Student: One arginine stands out as the only residue of this site that lies on a strand, among helices and loops. The target is an alpha/beta fold hydrolase from Micromonospora, possibly one domain of it, and the binder is an antibody Fv, numbered sequentially along each chain.

Target: MRREMAALDDGAVVAGHSVGGTILINTLAERSPERKLTAIVLIAAPFVGAGGWAGDEFTLPHDLGARLPHGVPVHVFHGLQDETAPPSHADRYARAIPQARVHRLPGRDHQLGNDLSEVAAAIGPDGPVS

Starting design: VH: DVQLQESGPSLVKPSQTLSLTCSVTGDPSSIYLWSWIRKFPGNRLEYMGYVRKDGKAKYNPSLKSRISITRDTSKNQYYLDLNSVTTEDTATYYCANASFDYWGQGTLVTVSA VL: DIVLTQSPATLSVTPGNSVSLSCRASQSVESYLHWYQQKSHESPRLLIKYANELESGIPSRFSGSGSGTDFTLSINSVETEDFGMYFCQQIDKFPYTFGGGTKLEIK

Structure prediction before any mutation:
Amino acid sequence: MRREMAALDDGAVVAGHSVGGTILINTLAERSPERKLTAIVLIAAPFVGAGGWAGDEFTLPHDLGARLPHGVPVHVFHGLQDETAPPSHADRYARAIPQARVHRLPGRDHQLGNDLSEVAAAIGPDGPVS
Amino acid sequence: DVQLQESGPSLVKPSQTLSLTCSVTGDPSSIYLWSWIRKFPGNRLEYMGYVRKDGKAKYNPSLKSRISITRDTSKNQYYLDLNSVTTEDTATYYCANASFDYWGQGTLVTVSA
Amino acid sequence: DIVLTQSPATLSVTPGNSVSLSCRASQSVESYLHWYQQKSHESPRLLIKYANELESGIPSRFSGSGSGTDFTLSINSVETEDFGMYFCQQIDKFPYTFGGGTKLEIK
Repeated sequence: MRREMAALDDGAVVAGHSVGGTILINTLAERSPERKLTAIVLIAAPFVGAGGWAGDEFTLPHDLGARLPHGVPVHVFHGLQDETAPPSHADRYARAIPQARVHRLPGRDHQLGNDLSEVAAAIGPDGPVS
Repeated sequence: DVQLQESGPSLVKPSQTLSLTCSVTGDPSSIYLWSWIRKFPGNRLEYMGYVRKDGKAKYNPSLKSRISITRDTSKNQYYLDLNSVTTEDTATYYCANASFDYWGQGTLVTVSA
Repeated sequence: DIVLTQSPATLSVTPGNSVSLSCRASQSVESYLHWYQQKSHESPRLLIKYANELESGIPSRFSGSGSGTDFTLSINSVETEDFGMYFCQQIDKFPYTFGGGTKLEIK
């Protein structure tokens, strides 16, 4: 399933949780967005490809980072007690997206304990690009 | 800073339940999970299990139904109950936070008739 | 359970020399491996997190490397306060098992 990015007048942060994040990143690798993105955020996203899950419709390439919009920060957040998508999938994203910052969250599950404060801090006014 | 301290009996008889408390001081609001670990004579460490801030727990299968880990958030205390102990449960017991950068000082529990 | 095998069991070293300690996992744990120091009558002290990230307050003579199944803790110019036990722990798959330890002692 593909999903078009929501666009904002002053640039957009796009975020995907779980499989939605995996679909988001694959879509961005295949198609350039119509608007400039401020950041790309993956939250508890499984990696479909080598070292992760098997995929029938697509597999994420090992050079995924080279296929993403140039100059756009990428953040990967993953809880260390995630029983749905293993935390090792965040390491696979780190390998495939060398520019990504990986945020390992001890004590957090697939929902990050319903606490997105680290995500908000990474993309807020004082976030990764100030 | 967070401080952890284990407390409970130092001597427990076989077949009894070993009950320990981990008391937390400082700012525990940033901690989502508390672990229990024990160290046997001979320097072997065993991860026993954890309880999450929301009360969900997970236990090492080696301990099966003998173990219970619970918490009382109003007291900032976390509890270990280990049922039907034997001399093989003699160990130093530690509590630790989710990132393992804070450990209690440990409490030696001897199981002996 | 993931088995962590540490070697050597004992490592004797003269202060000032450098050493490397090994931890090998029975299956890949990616980067999810921590290193600890434990001195007599003390709690474990986290040294290295996620295979290679130095914990705050730990001297820079400590470093970690490796991924997957083979990991190394290096201590450059060992100091007298470094003697004691060293443990690795994997935090990839529950239960979060520990290695059997390496004793670092004065030669």

What surrounds that arginine?

Tutor: The target's R104 shares the site with helix residues P87, S88, D91, R92 and R95, and loop residues including L80, Q81, E83 and P106 to R108. Every structure and binding outcome here is a computational prediction, not a measurement.

Student: I'll label binder residues VH or VL and leave target residues bare. What does VH R52H + VL D92E do? VH R52 makes a salt bridge with D109, and VL D92 grazes S88.

Tutor: Computed binding goes down, and no reliable pose emerges. Losing the salt bridge may matter, but the replacements aren't separated.

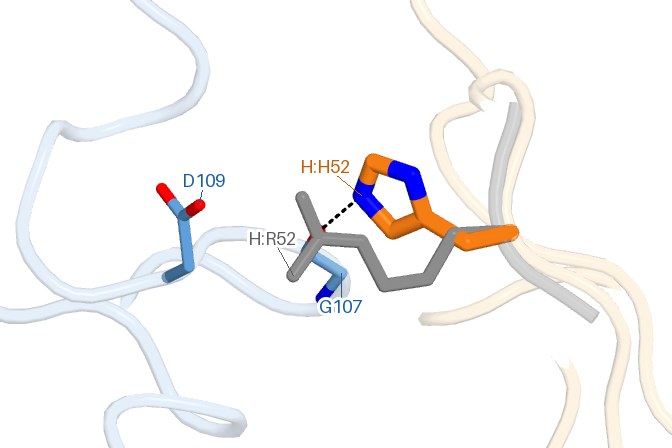
VH R52H near G107 and D109, with the old side chain gray, the new one orange and target residues blue. These views use one predicted model apiece and draw its polar contacts as dashes; a bond that most other predictions lack is treated as absent in the text.

Student: And VH Y32K? This CDR-H1 tyrosine rests on G107 and R108 and hydrogen-bonds to D115.

Tutor: It is predicted to be harmful, leaving the placement uncertain. A positive charge may sit poorly beside R108.

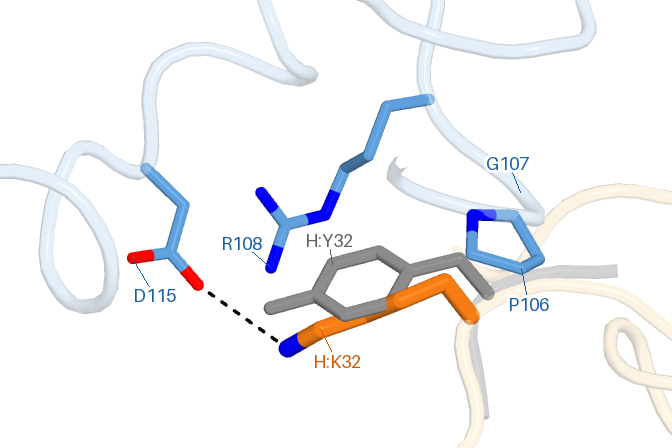
VH Y32K with P106, G107, R108 and D115.

Student: What about VH Y50W + VH A98P + VL Y96F? VH Y50 lies against Q81, VH A98 against P106, and VL Y96 hydrogen-bonds to Q81.

Tutor: The modelled interface deteriorates, with no dependable pose. Added bulk, a stiffer CDR-H3 or the missing hydroxyl could each be responsible.

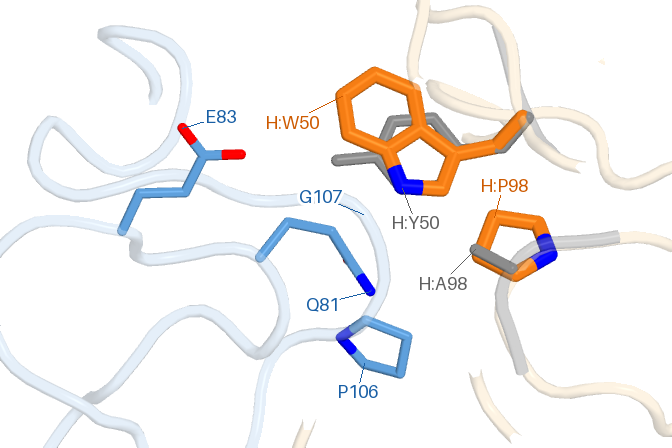
VH Y50W + VH A98P overlaid on the earlier pose, near Q81, E83 and P106.

Student: VL I91, in CDR-L3, only brushes L80. How does VL I91A fare?

Tutor: It gives a predicted loss and an unsettled pose. So faint a contact hardly explains that; perhaps isoleucine supports the binder's own loops.

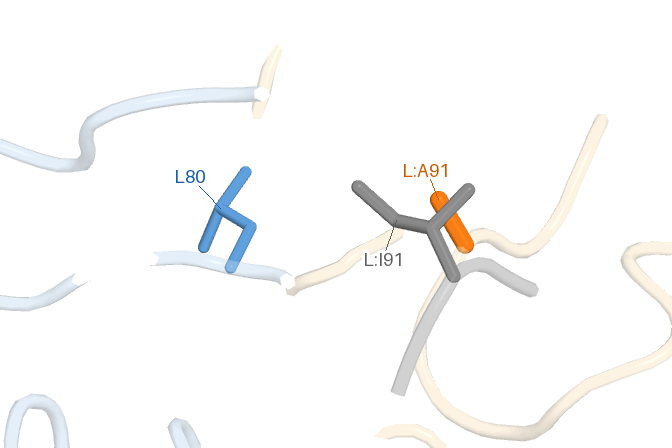
VL I91A beside L80.

Student: Take VH Y32L + VL Y32F + VL I91T. Besides the contacts already described, this involves VL Y32, which covers L80, P87, S88, D91 and R104 and hydrogen-bonds to the P87 backbone.

Tutor: Predicted affinity decreases, and the complex is poorly defined. Shrinking VL I91 may again be costly, though both tyrosines change too.

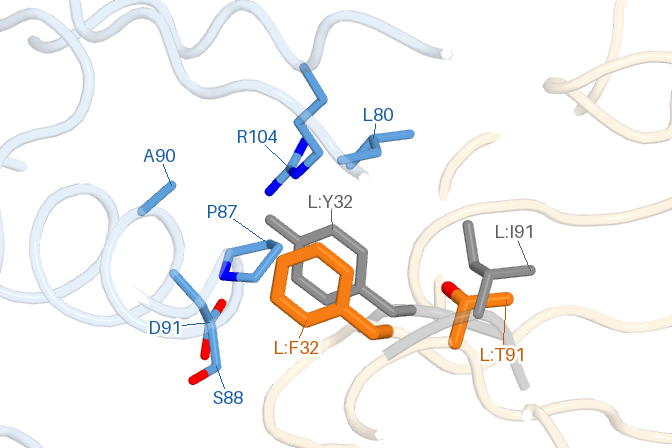
VL Y32F + VL I91T with L80, P87, S88, D91 and R104.

Student: And VL E30R + VL Y32L + VL Y96V? VL E30 touches S88, sits near the like-charged D91 and pairs with R92 and R95. The tyrosines contact the P87 patch and Q81.

Tutor: This variant is predicted to be harmful, without a trustworthy pose. Arginine facing arginines could repel, and valine cannot keep the Q81 hydrogen bond.

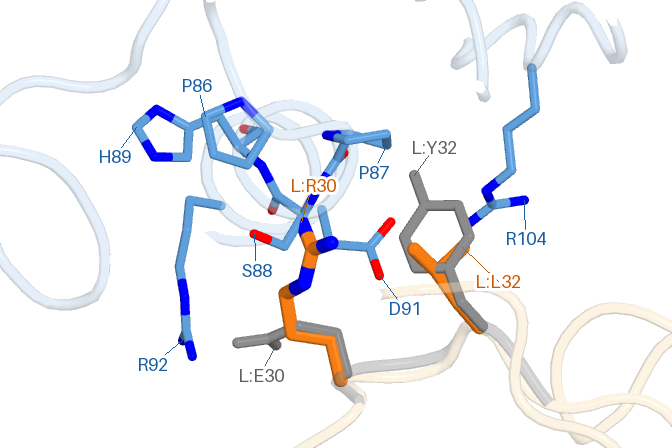
VL E30R + VL Y32L superimposed on the earlier pose, near P87, S88, D91 and R92.

Student: What of VH R52H + VH K58R + VL Y32L? The old residues bridge to D109, bridge to E83 and cover the P87 patch, respectively.

Tutor: The modelled interface improves, making this the working design. VH H52 hydrogen-bonds to the G107 backbone, VH R58 keeps the E83 bridge, and VL L32 touches just P87 and S88. Leucine may fit the proline more comfortably, but credit belongs to the set. Both VH R52H and VL Y32L appeared in predicted losses, so context matters.

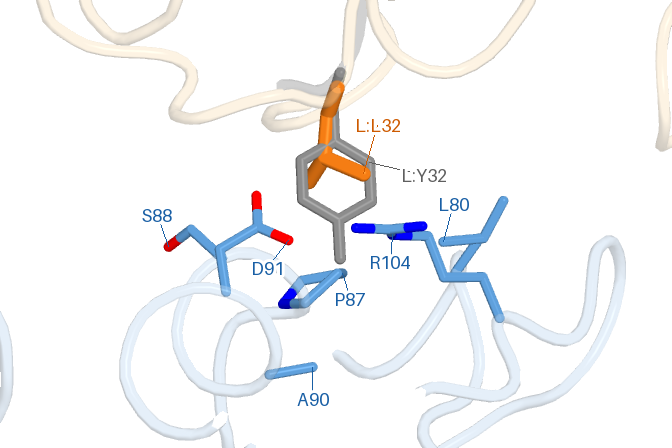
VL Y32L with L80, P87, S88, D91 and R104.

Student: From there, what does VH Y32L do alone? The tyrosine now lies on G107 and R108, hydrogen-bonding to R108 and D115.

Tutor: Computed binding goes up, and the replacement is kept. Leucine retains the packing without those bonds. Elsewhere, VL D92 gains hydrogen bonds to S88, and VL E30 no longer crowds D91's charge. A smaller, uncharged side chain may let the Fv settle better.

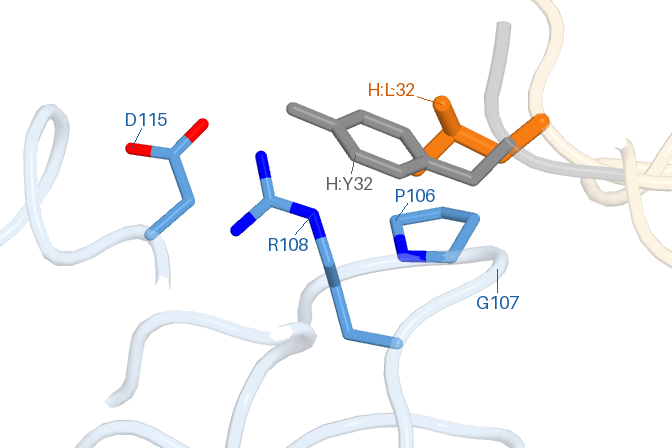
VH Y32L with P106, G107, R108 and D115.

Student: Consider VH S99A + VL S31A + VL D92E. VH S99 skims P106, VL S31 hydrogen-bonds to D91 and R104, and VL D92 to S88.

Tutor: Predicted affinity holds about level, so the working design stands. The alanines rest on P106 and D91, the backbone bond to D91 survives, and glutamate still holds S88. Lost contacts with R104, E83, P86 and L80 may offset the added packing.

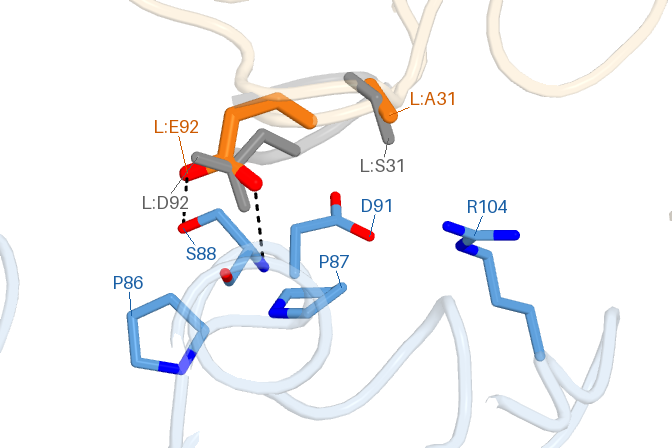
VL D92E + VL S31A with S88, D91 and R104.

Student: And VH Y50I + VH R58Y + VL V29I? These positions meet Q81, pair with E83 and graze S88, respectively.

Tutor: A large predicted loss follows, with no convincing placement. Removing the charge opposite E83 or the ring against Q81 is a plausible cause.

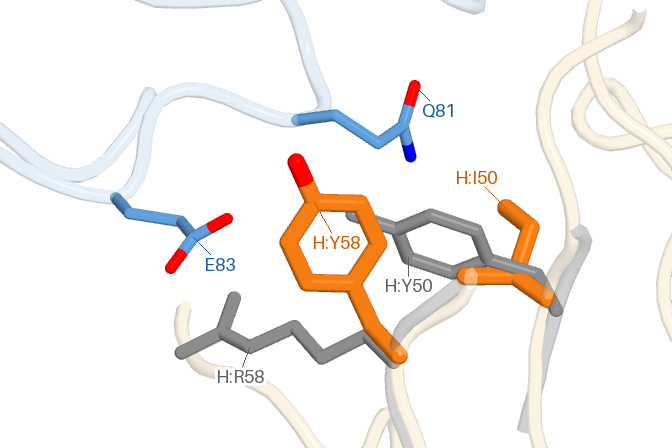
VH R58Y + VH Y50I laid onto the earlier pose, near Q81 and E83.

Student: How about VH H52F + VL S31R + VL D92Q? The old residues hydrogen-bond to G107, to D91 and R104, and to S88.

Tutor: Computed binding goes down sharply, and the pose is unresolved. Phenylalanine cannot replace histidine's hydrogen bond, and arginine may crowd R104, but neither is isolated.

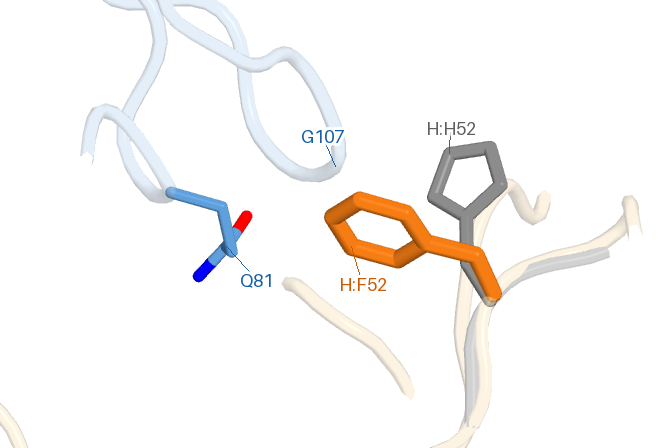
VH H52F overlaid on the earlier pose, near Q81 and G107.

Student: What does VH S99A do by itself, where serine skims P106?

Tutor: It is predicted to be harmless, and isn't kept. Alanine sits more fully on the proline, apparently adding too little to matter.

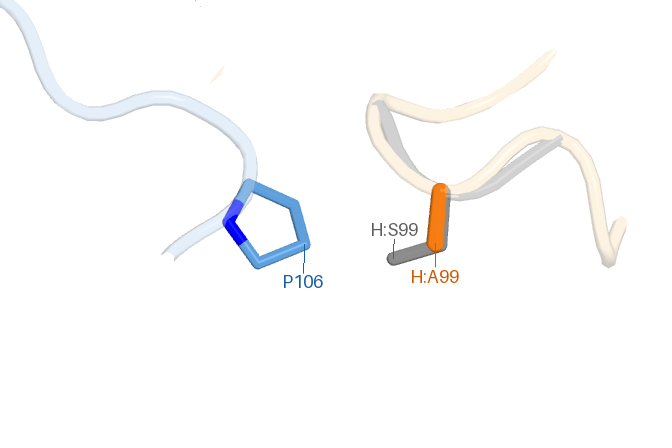
VH S99A beside P106.

Student: And VL S31A + VL D92E, at the hydrogen bonds to D91, R104 and S88?

Tutor: The modelled interface is about as good as before, and the working design stays. The S88 bonds and the backbone bond to D91 persist, while VH L33 gains G107 and contacts with P86 and L80 lapse. The serine hydroxyl seems dispensable.

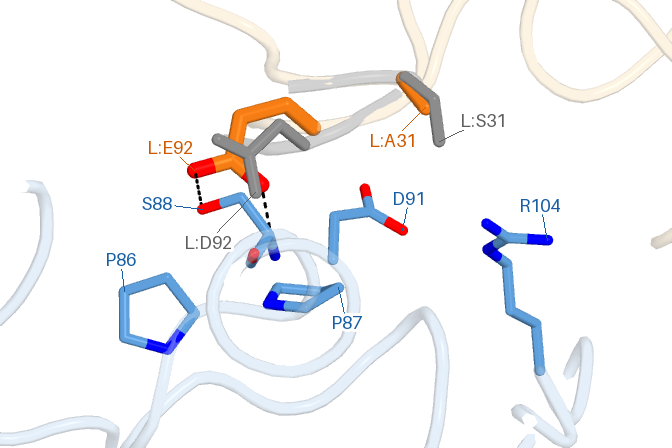
VL D92E + VL S31A with P86, S88, D91 and R104.

Student: What about VH W34V + VL S31A? The tryptophan has no steady target contact, while the serine bonds to D91 and R104.

Tutor: That brings a predicted gain and becomes the working design. Valine makes no steady contact either, and alanine keeps the backbone bond. VH L33 gains G107 as VH L32 leaves R108. Valine might reshape CDR-H1, but it isn't tried alone, and the contacts don't explain the gain.

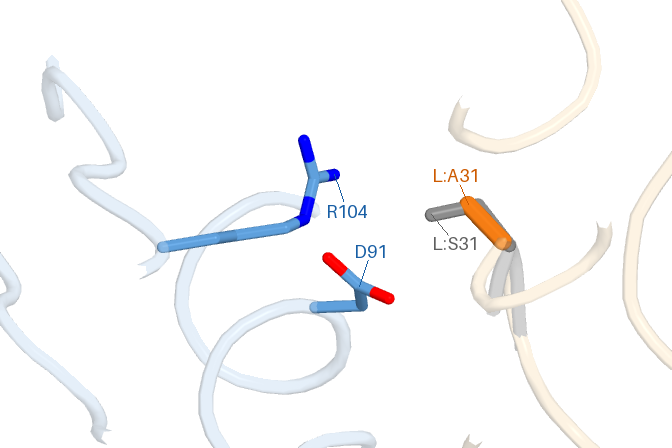
VL S31A with D91 and R104.

Student: And VL L32Y + VL I91L? The leucine rests on P87 and S88, and the isoleucine brushes L80 and P87.

Tutor: Predicted affinity decreases greatly. Tyrosine recovers its broad footprint, with hydrogen bonds to P87, D91 and R104, while VL L91 only grazes P87 and VL K93 leaves P86. Either replacement could disturb the fit; more contacts need not mean better predicted binding.

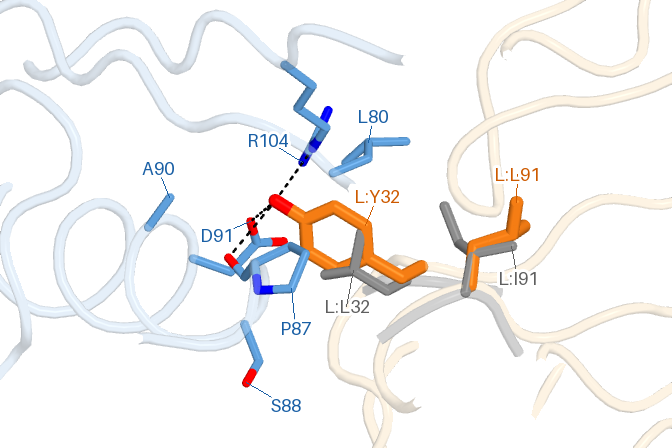
VL L32Y + VL I91L with L80, P87, S88, D91 and R104.

Student: What happens with VH L33E + VL A31G + VL L32T? VH L33 lies on Q81 and G107, VL A31's backbone bonds to D91, and VL L32 meets P87 and S88.

Tutor: The modelled interface deteriorates severely, with no credible pose. Polar replacements for the leucines may spoil packing, and glycine may loosen CDR-L1.

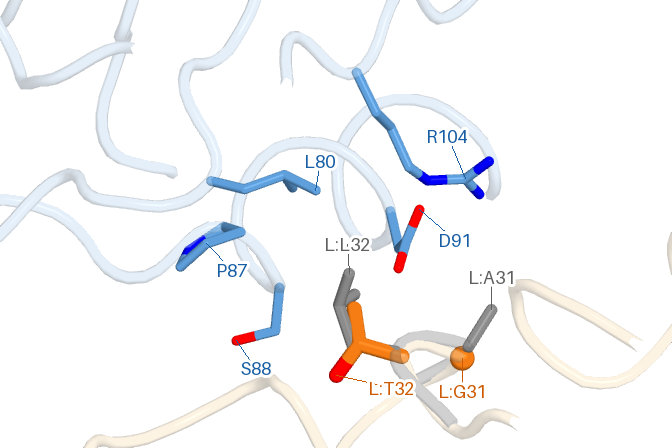
VL L32T + VL A31G superimposed on the earlier pose, near P87, S88 and D91.

Student: Which design comes out best?

Tutor: The one carrying VH Y32L + VH W34V + VH R52H + VH K58R + VL S31A + VL Y32L. Its predicted binding is far better than the start's, with a confidently modelled interface.

Final design: VH: DVQLQESGPSLVKPSQTLSLTCSVTGDPSSILLVSWIRKFPGNRLEYMGYVHKDGKARYNPSLKSRISITRDTSKNQYYLDLNSVTTEDTATYYCANASFDYWGQGTLVTVSA VL: DIVLTQSPATLSVTPGNSVSLSCRASQSVEALLHWYQQKSHESPRLLIKYANELESGIPSRFSGSGSGTDFTLSINSVETEDFGMYFCQQIDKFPYTFGGGTKLEIK

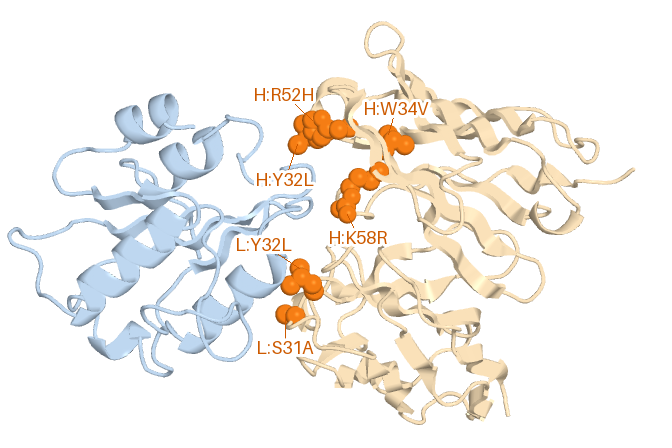
The final complex, with the target pale blue, the binder pale orange and side chains that differ from the start as orange spheres.

Student: What does this target want from a binder?

Tutor: The predictions favor compact nonpolar side chains: VH L32 and VH L33 on G107, VL L32 on P87 and S88, and small VH residues 98 and 99 on P106. Around them, the best model has VH Y50 and VL Y96 at Q81, VL Y50 on L80 and R104, and hydrogen bonds from VH H52 to G107, VL D92 to S88 and the VL A31 backbone to D91. Charges are complementary, with VH K56 and VH R58 facing E83, VL E30 facing R95 and VL E53 facing R104.

They favor keeping VL I91 and avoiding lysine at VH 32. More tentatively, since these replacements came in groups, they argue against arginine at VL 30 or 31, polar substitutes for the packing leucines, and removing the partners of Q81 and E83.